# Fitting an antibody to a mixed polar and hydrophobic site on a BlaI/MecI/CopY regulator

A binder at this site had to pair with exposed backbone, accommodate charged side chains and cover small hydrophobic patches, all in close quarters. The target, a BlaI/MecI/CopY family transcriptional regulator from Gammaproteobacteria, presented a short loop flanked by helices and strands, and the binder was an antibody Fv. Structures and outcomes alike were computed, so every statement about binding is a prediction from a modeled interface.

Target sequence: MSQGRRKGVLAGLTQREQQVLDILYQHGESTSTEVQQLLGNDLSNATVRTILRTLEAKGYVGHSGESSRYLYFPTKDRKLLAKKMFDKLVNTFFSGSTIDAVTTFIDQDSDRIEQAEMERLVSLIEQSKQRSKE

Starting design: VH: EVQLLESGGGLVQPGGSLRLSCAASGFTFSKYVMSWVRQAPGKGLEWVSAISGIDGSTYYADSVKGRFTISRDNSKNTLYLQMNSLRAEDTAVYYCVKNQGKYGPKSSVRGDSWGRGTTVTVSS VL: QSVLTQPPSVSEAPGQRVTIACSGSSSNIGLYLVSWYQQLPGKAPTLLIYYDDERASGVSDRFSGSKSGTSASLAISGLQSEDEADYYCAAYDSILSRAVFGGGTKVTVL

Computed backbone of the complex, before any changes:
Amino acid sequence: MSQGRRKGVLAGLTQREQQVLDILYQHGESTSTEVQQLLGNDLSNATVRTILRTLEAKGYVGHSGESSRYLYFPTKDRKLLAKKMFDKLVNTFFSGSTIDAVTTFIDQDSDRIEQAEMERLVSLIEQSKQRSKE
Amino acid sequence: EVQLLESGGGLVQPGGSLRLSCAASGFTFSKYVMSWVRQAPGKGLEWVSAISGIDGSTYYADSVKGRFTISRDNSKNTLYLQMNSLRAEDTAVYYCVKNQGKYGPKSSVRGDSWGRGTTVTVSS
Amino acid sequence: QSVLTQPPSVSEAPGQRVTIACSGSSSNIGLYLVSWYQQLPGKAPTLLIYYDDERASGVSDRFSGSKSGTSASLAISGLQSEDEADYYCAAYDSILSRAVFGGGTKVTVL
């Protein structure tokens, strides 16, 4: 049985489409020539423009500068996209339990988490609790 | 008509703090990169910080990292710069800048509207 | 030393043409779009040129921008007394990960 192309925030992107989108988040709004150069000139400018137009059609990218040079920019809040991907992962592999997912990852990576990063996490949790009281 | 009005400048001792504000009107504030640019007396322009509208991503010059915090309140059309641990070399006129672009620090090269600036003096 | 190098001053007689060089590198002008700003005495800067060579709204066609390699240039033709100002180039720099300005050029009308 074929469903065809799946609808989703990031689920329907090719590796090249994701790579181009990542460039726009990392480097800010860019021309197709800038994107091409940041990819190491592995792709033609025409191929880069096609990827950018596809991302635009999928709702991830917009452009400005209509007359001579388009500047492409991401249109979605990166944090909201990351949350949607995380929620999908939690639903798929942890039966919707965010606590199970976070616990699993912390248990598996505990020796890679520096003490300073742990203190930062505790601090962010305390800040969140304080702001919700306001 | 785009209008940007800075406030919060003044005289402060080294190590002190100030918070600059910039009231914005005449455009959809939440869509554009906003930045701060400063100019020391008799000197050129120096980019200080920028903040993207869509997700609040922030960017800083090395000279101010860890001491300055840029923020925005899109519901109030207001840009802020919290300046801590001020030094004599932070003495300048600080300009609020609206940029043409929508995301990232590269937009800060296309500042199409500038406020009149607010003066910060760090002196004993 | 500014990342983008401009002459500190240039001067010419009224009606003449003046050019202002802005020298950069492959990490800035060589890769990214250049802007030019005019700062009249005692005033905030105003955008003159963006995208290397596009005039901002309301800017006279006496102002033109160009770029070659790692250098950019602003030209002012038909020089007038109201053109006396400081002029700054600006570009993004990928090594510094920020916008940078040239040191500025004071234009004097003789």

Residues are numbered sequentially along each chain, without an antibody numbering scheme. Each variant was made from, and compared with, the best design up to that point, called the working design.

## 1. Heavy K106Q and light Y32F

Heavy K106, in CDR-H3, formed a salt bridge with target E34, packed against target H27 and G28, and hydrogen-bonded to target S30 and the backbone of H27 and E29. Light Y32, in CDR-L1, rested against target E34. The variant was predicted to bind better and became the working design.

Heavy Q106 gave up the salt bridge but kept hydrogen bonds to target H27, E29 and S30, the one to H27 running backbone to backbone. Light F32 reached target L38 as well as E34. Elsewhere, heavy I54 gained packing on target F73, while heavy P105 and light Y92 engaged target H27. A neutral amide may have suited the loop at a lower desolvation cost, and phenylalanine may have suited the leucine, but their contributions were not separated.

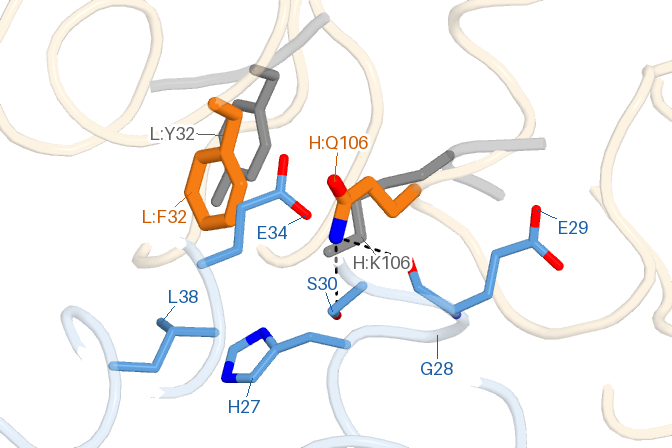
Heavy K106Q and light Y32F near target H27, E29, S30, E34 and L38, with old side chains in gray, new ones in orange and target residues in blue. Only one of the repeated predictions is pictured each time, with dashes for its possible hydrogen bonds; the text counts only contacts that most of the models share.

## 2. Heavy R110A and light L31I

Heavy R110, initially salt-bridged to target E29, now only grazed E29 and L71. Light L31 packed against target Q37. Predicted binding was essentially unchanged, and neither substitution was kept.

Heavy A110 made no lasting contact, while light I31 touched target E34 in addition to Q37. Either both changes mattered little or a small gain offset a small loss.

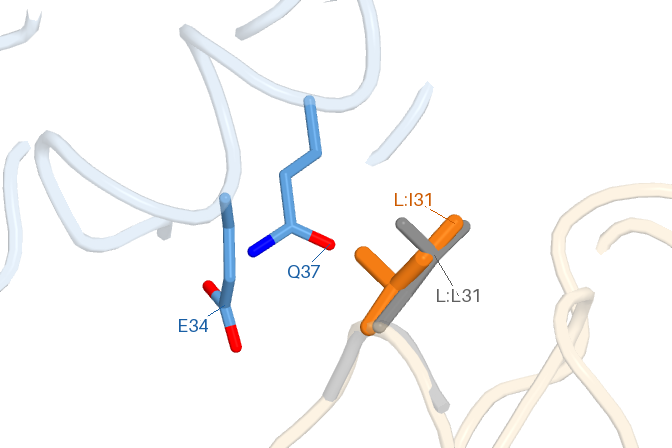
Light L31I beside target E34 and Q37.

## 3. Light G30S/D53E/Y92E

Light G30 and D53 made only marginal contact with target Q37 and R69, respectively. Light Y92, in CDR-L3, both packed against target H27 and hydrogen-bonded to it. This variant underperformed in silico and was dropped.

Light S30 remained marginal, and E53 had no stable partner. Light E92 kept the hydrogen bond to target H27 but lost the packing. Removing the aromatic ring from beside the histidine was a plausible cause, though not an isolated one.

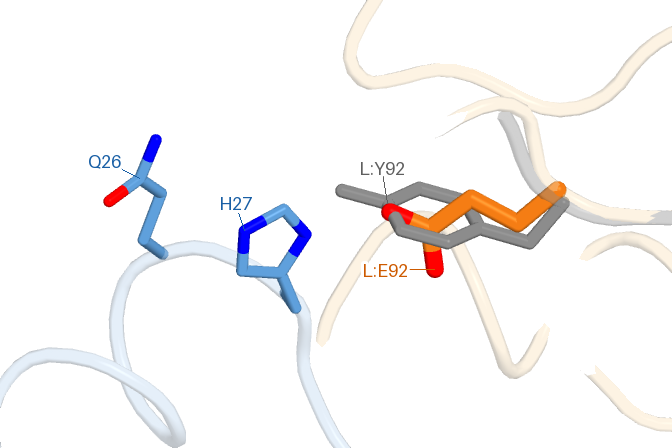
Light Y92E beside target Q26 and H27.

## 4. Heavy G101K/G104A and light L31Y

Heavy G101 and G104 brushed target E29 and G28, respectively, and light L31 lay against target Q37. Together the substitutions were predicted to diminish binding sharply.

The variant could not be placed reliably on the target, so its contacts were unknown. Glycine permits tight turns and close approach, and added side chains may have distorted CDR-H3. The larger tyrosine could also have crowded the target helix.

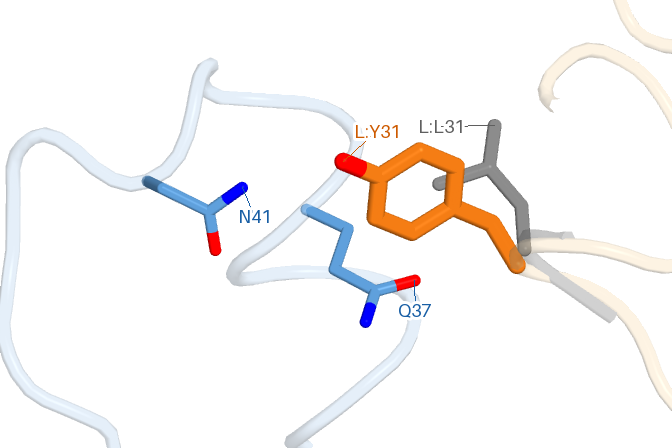
Light L31Y near target Q37 and N41, overlaid on the earlier design's pose.

## 5. Heavy Y103F/Q106H

Heavy Y103 packed against target Y25 and P74 and shared a backbone hydrogen bond with target E29. Heavy Q106 hydrogen-bonded to target H27, E29 and S30. The pair was predicted to bind far worse and was discarded.

No trustworthy binding geometry emerged. Histidine can form hydrogen bonds, but its rigid ring may not have reproduced glutamine's reach. The tyrosine hydroxyl was removed at the same time, which left the cause uncertain.

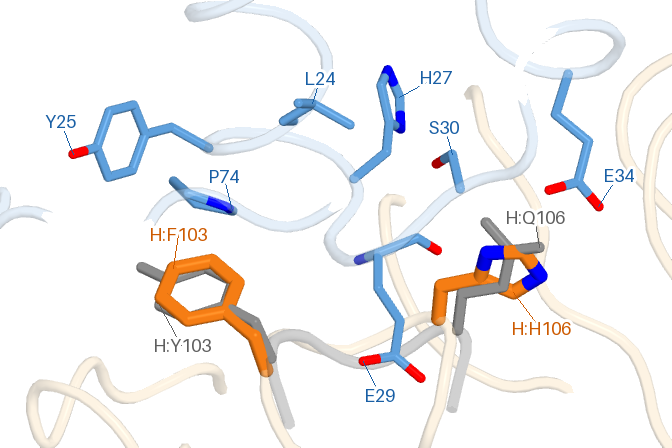
Heavy Y103F/Q106H near target Y25, H27, E29, S30 and P74.

## 6. Heavy Y103W/Q106L

These substitutions replaced the heavy-chain ring lying on target Y25 and P74 and the amide facing the target loop. In silico, the variant badly underperformed the working design.

Its position on the target was unresolved. Leucine has no side-chain donor or acceptor to offer a polar loop, and tryptophan may have been too broad for the tyrosine's space.

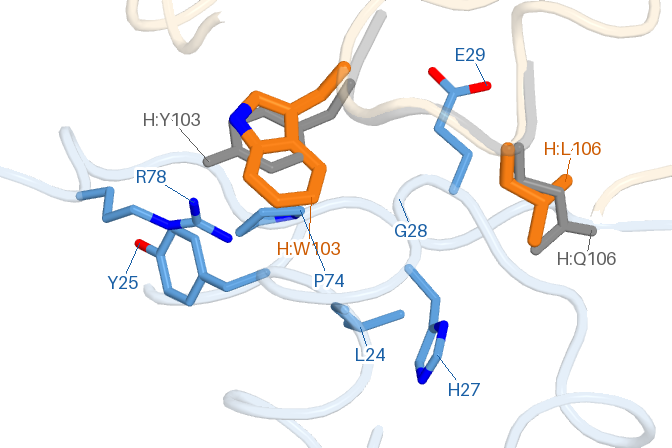
Heavy Y103W/Q106L near target Y25, H27, G28, E29 and P74.

## 7. Heavy Q106F and light L31F

Phenylalanine replaced both heavy Q106, the partner of target H27, E29 and S30, and light L31, which touched target Q37. A large loss of binding was predicted.

The model found no dependable arrangement. Heavy Y103 was intact here, so changing it was not required for such a loss. A nonpolar ring at heavy 106 could have left target loop groups unpaired, although extra bulk at light 31 was another possible cause.

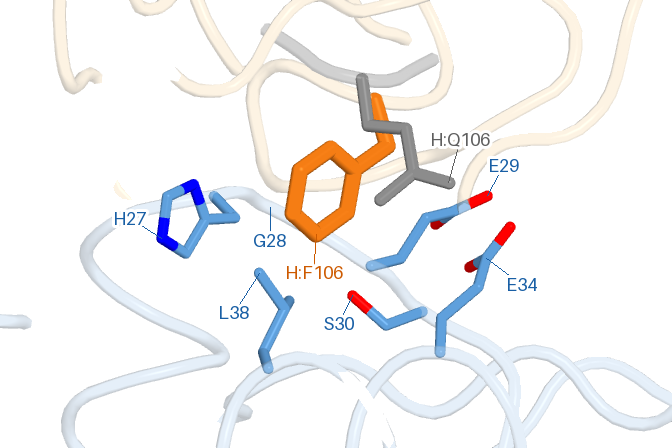
Heavy Q106F near target H27, E29, S30 and E34, overlaid on the earlier design's pose.

## 8. Heavy D55N/Y103F and light S97R

Heavy D55, in CDR-H2, sat against the like-charged target D77 and hydrogen-bonded to the backbone of target R78. Heavy Y103 covered target Y25 and P74, and light S97 skimmed target Q26 and H27. The combination was predicted to bind much worse.

No reliable complex was available to explain this. Asparagine should have eased the charge repulsion, but any benefit was hidden, perhaps by the long arginine in the serine's place or the missing tyrosine hydroxyl.

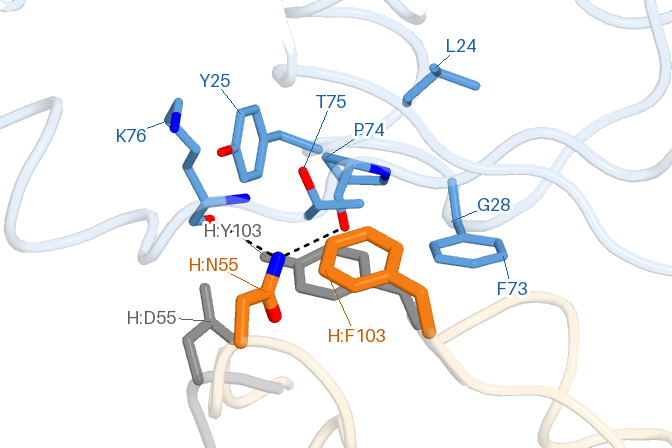
Heavy D55N/Y103F near target Y25, F73, P74, T75 and K76.

## 9. Heavy Y103K/R110T

Heavy Y103 supplied packing against target Y25 and P74, whereas heavy R110 lay at the fringe of target E29 and L71. Replacing both was predicted to diminish binding greatly.

The binding mode became uncertain. Since heavy R110 had been removed in variant 2 without an overall loss, suspicion fell mainly on heavy K103, which put a flexible, charged chain where a flat ring had covered a hydrophobic patch.

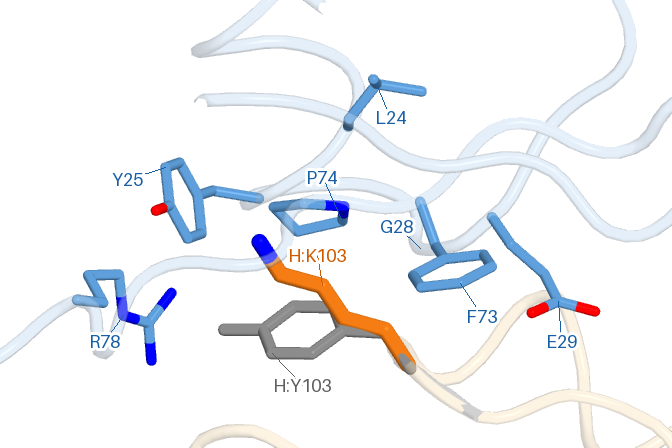
Heavy Y103K near target Y25, E29, F73 and P74, overlaid on the earlier design's pose.

## 10. Heavy Y103F/Q106Y and light L31G

Heavy Y103 and Q106 held the target's H27–S30 loop and the neighboring patch, while light L31 met target Q37. The variant underperformed by a wide margin in silico.

It had no credible placement. Tyrosine at heavy 106 offered a polar tip, but probably at the wrong distance for the loop. Glycine also removed the side chain at light 31, so several losses may have compounded.

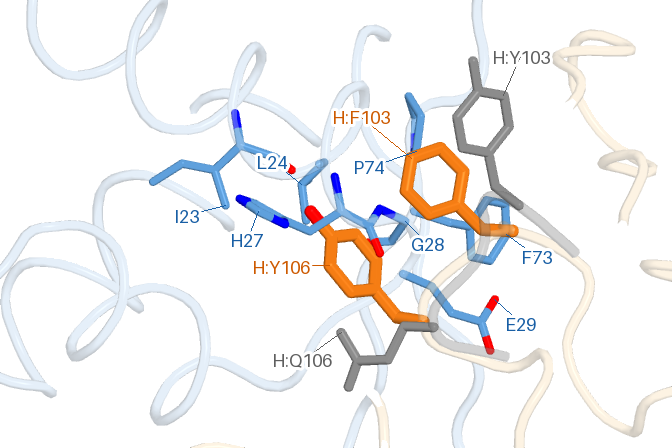
Heavy Y103F/Q106Y near target H27, G28, E29, F73 and P74, overlaid on the earlier design's pose.

## 11. Heavy G56Y/Y59L/G104A

Heavy G56 had no persistent target contact. Heavy Y59 lightly touched target Y25, Q26 and R78, and heavy G104 grazed target G28. Predicted binding fell steeply, and the working design stood.

The new contacts could not be established. Heavy G104A was shared with variant 4, suggesting little room for even a methyl group there, but it was never tested alone. Losing the CDR-H2 glycine or tyrosine may also have mattered.

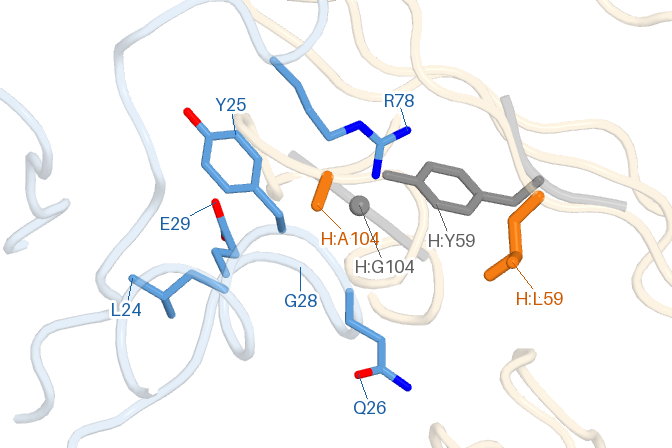
Heavy Y59L/G104A near target Y25, Q26, G28 and R78, overlaid on the earlier design's pose.

## 12. Heavy K102P/Y103F

Heavy K102 packed against target F73 and hydrogen-bonded through its backbone to target E29. Its neighbor Y103 lay on target Y25 and P74. The variant was predicted to bind worse and was not kept.

Heavy P102 retained the packing but lost the hydrogen bond, consistent with proline's lack of a backbone NH. Heavy F103 preserved the tyrosine's contacts and added target G28. Phenylalanine could therefore fit here, suggesting that the larger losses in variants 5, 8 and 10 involved its companion substitutions.

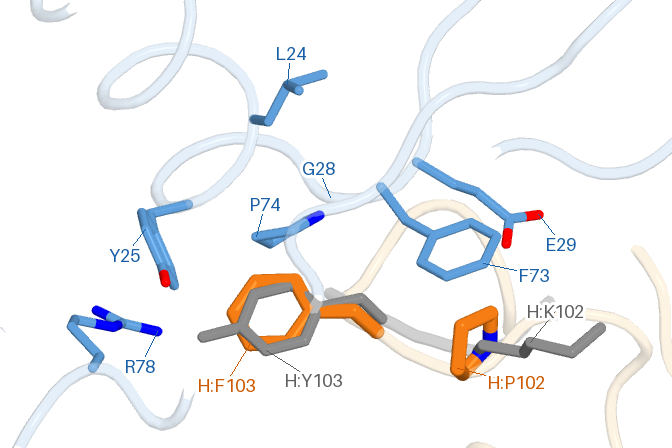
Heavy K102P/Y103F near target Y25, G28, E29, F73 and P74.

## 13. Heavy K31D/Q100P and light L31I

Neither heavy K31, in CDR-H1, nor heavy Q100, in CDR-H3, touched the target consistently. Light L31 packed against target Q37. The set was predicted to boost binding, and all of it passed into the working design.

Heavy D31 and P100 stayed out of contact, light I31 met target E34 and Q37, and heavy Y59 gained a hydrogen bond to target R78. Light L31I had made the same contacts in variant 2 without a net gain, so the heavy-chain changes may have helped indirectly, perhaps with proline stiffening CDR-H3.

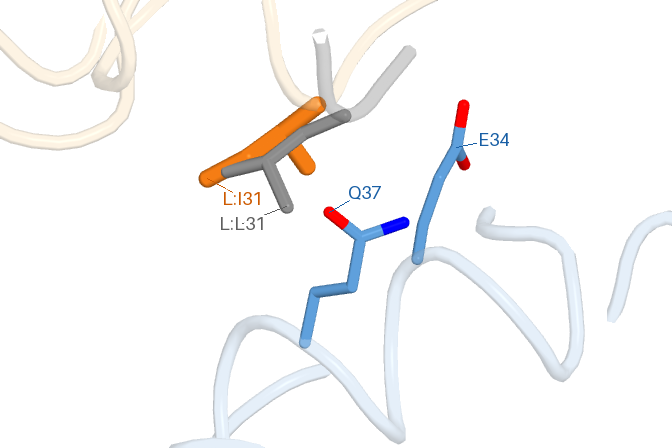
Light L31I against target E34 and Q37.

## 14. Light L33D/I95S

Light L33 made glancing contact with target E34 and R69, while light I95 had no regular partner. The variant outperformed the working design in silico and replaced it.

Light D33 sat near the like-charged target E34, and light S95 remained out of contact. These contacts did not explain the gain.

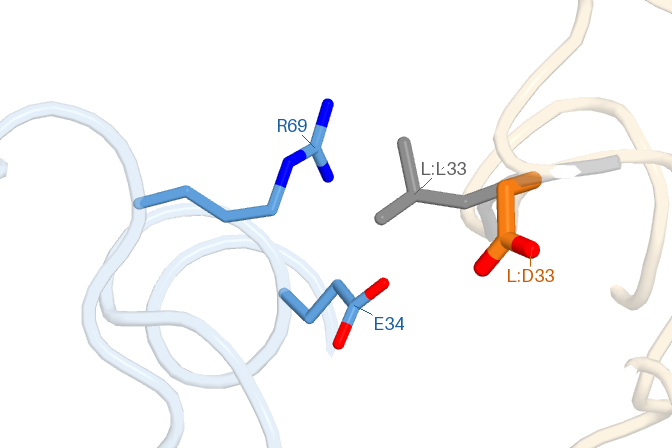
Light L33D near target E34 and R69.

## What the target wanted from a binder

Variant 14 was the best overall, carrying heavy K31D/Q100P/K106Q and light L31I/Y32F/L33D/I95S. It was predicted to bind far better than the starting design, with moderate confidence in the modeled interface.

Final design: VH: EVQLLESGGGLVQPGGSLRLSCAASGFTFSDYVMSWVRQAPGKGLEWVSAISGIDGSTYYADSVKGRFTISRDNSKNTLYLQMNSLRAEDTAVYYCVKNPGKYGPQSSVRGDSWGRGTTVTVSS VL: QSVLTQPPSVSEAPGQRVTIACSGSSSNIGIFDVSWYQQLPGKAPTLLIYYDDERASGVSDRFSGSKSGTSASLAISGLQSEDEADYYCAAYDSSLSRAVFGGGTKVTVL

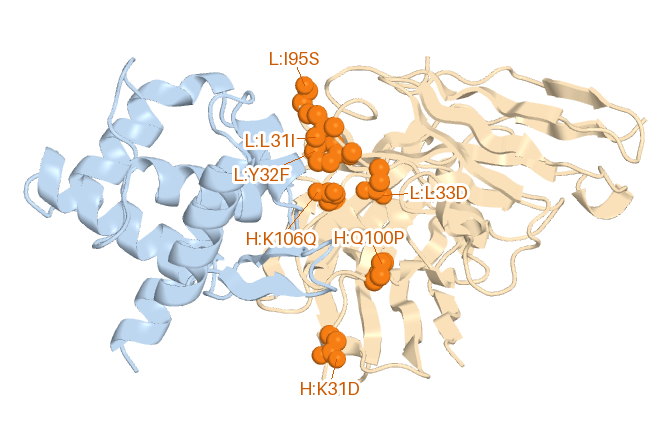
The final complex, with the target in pale blue, the binder in pale orange and side chains that differ from the start as orange spheres.

The predictions favored a CDR-H3 that paired closely with the target's H27–S30 loop. That meant a backbone NH at heavy 102, tyrosine at heavy 103 against target Y25 and P74, glycines at heavy 101 and 104, and a flexible, neutral amide at heavy 106.

Around that core, they favored light I31 and F32 packing along the target helix at E34, Q37 and L38, and an aromatic hydrogen-bonding residue at light 92 beside target H27. Heavy I54 covered target F73, while heavy D55 and Y59 hydrogen-bonded to target R78. The starting salt bridges were not needed in the final model.

The predictions disfavored rings or leucine at heavy 106, lysine or tryptophan at heavy 103, proline at heavy 102, side chains at the CDR-H3 glycines and aromatic bulk at light 31. Every variant combined substitutions, so each single-position preference remained an inference.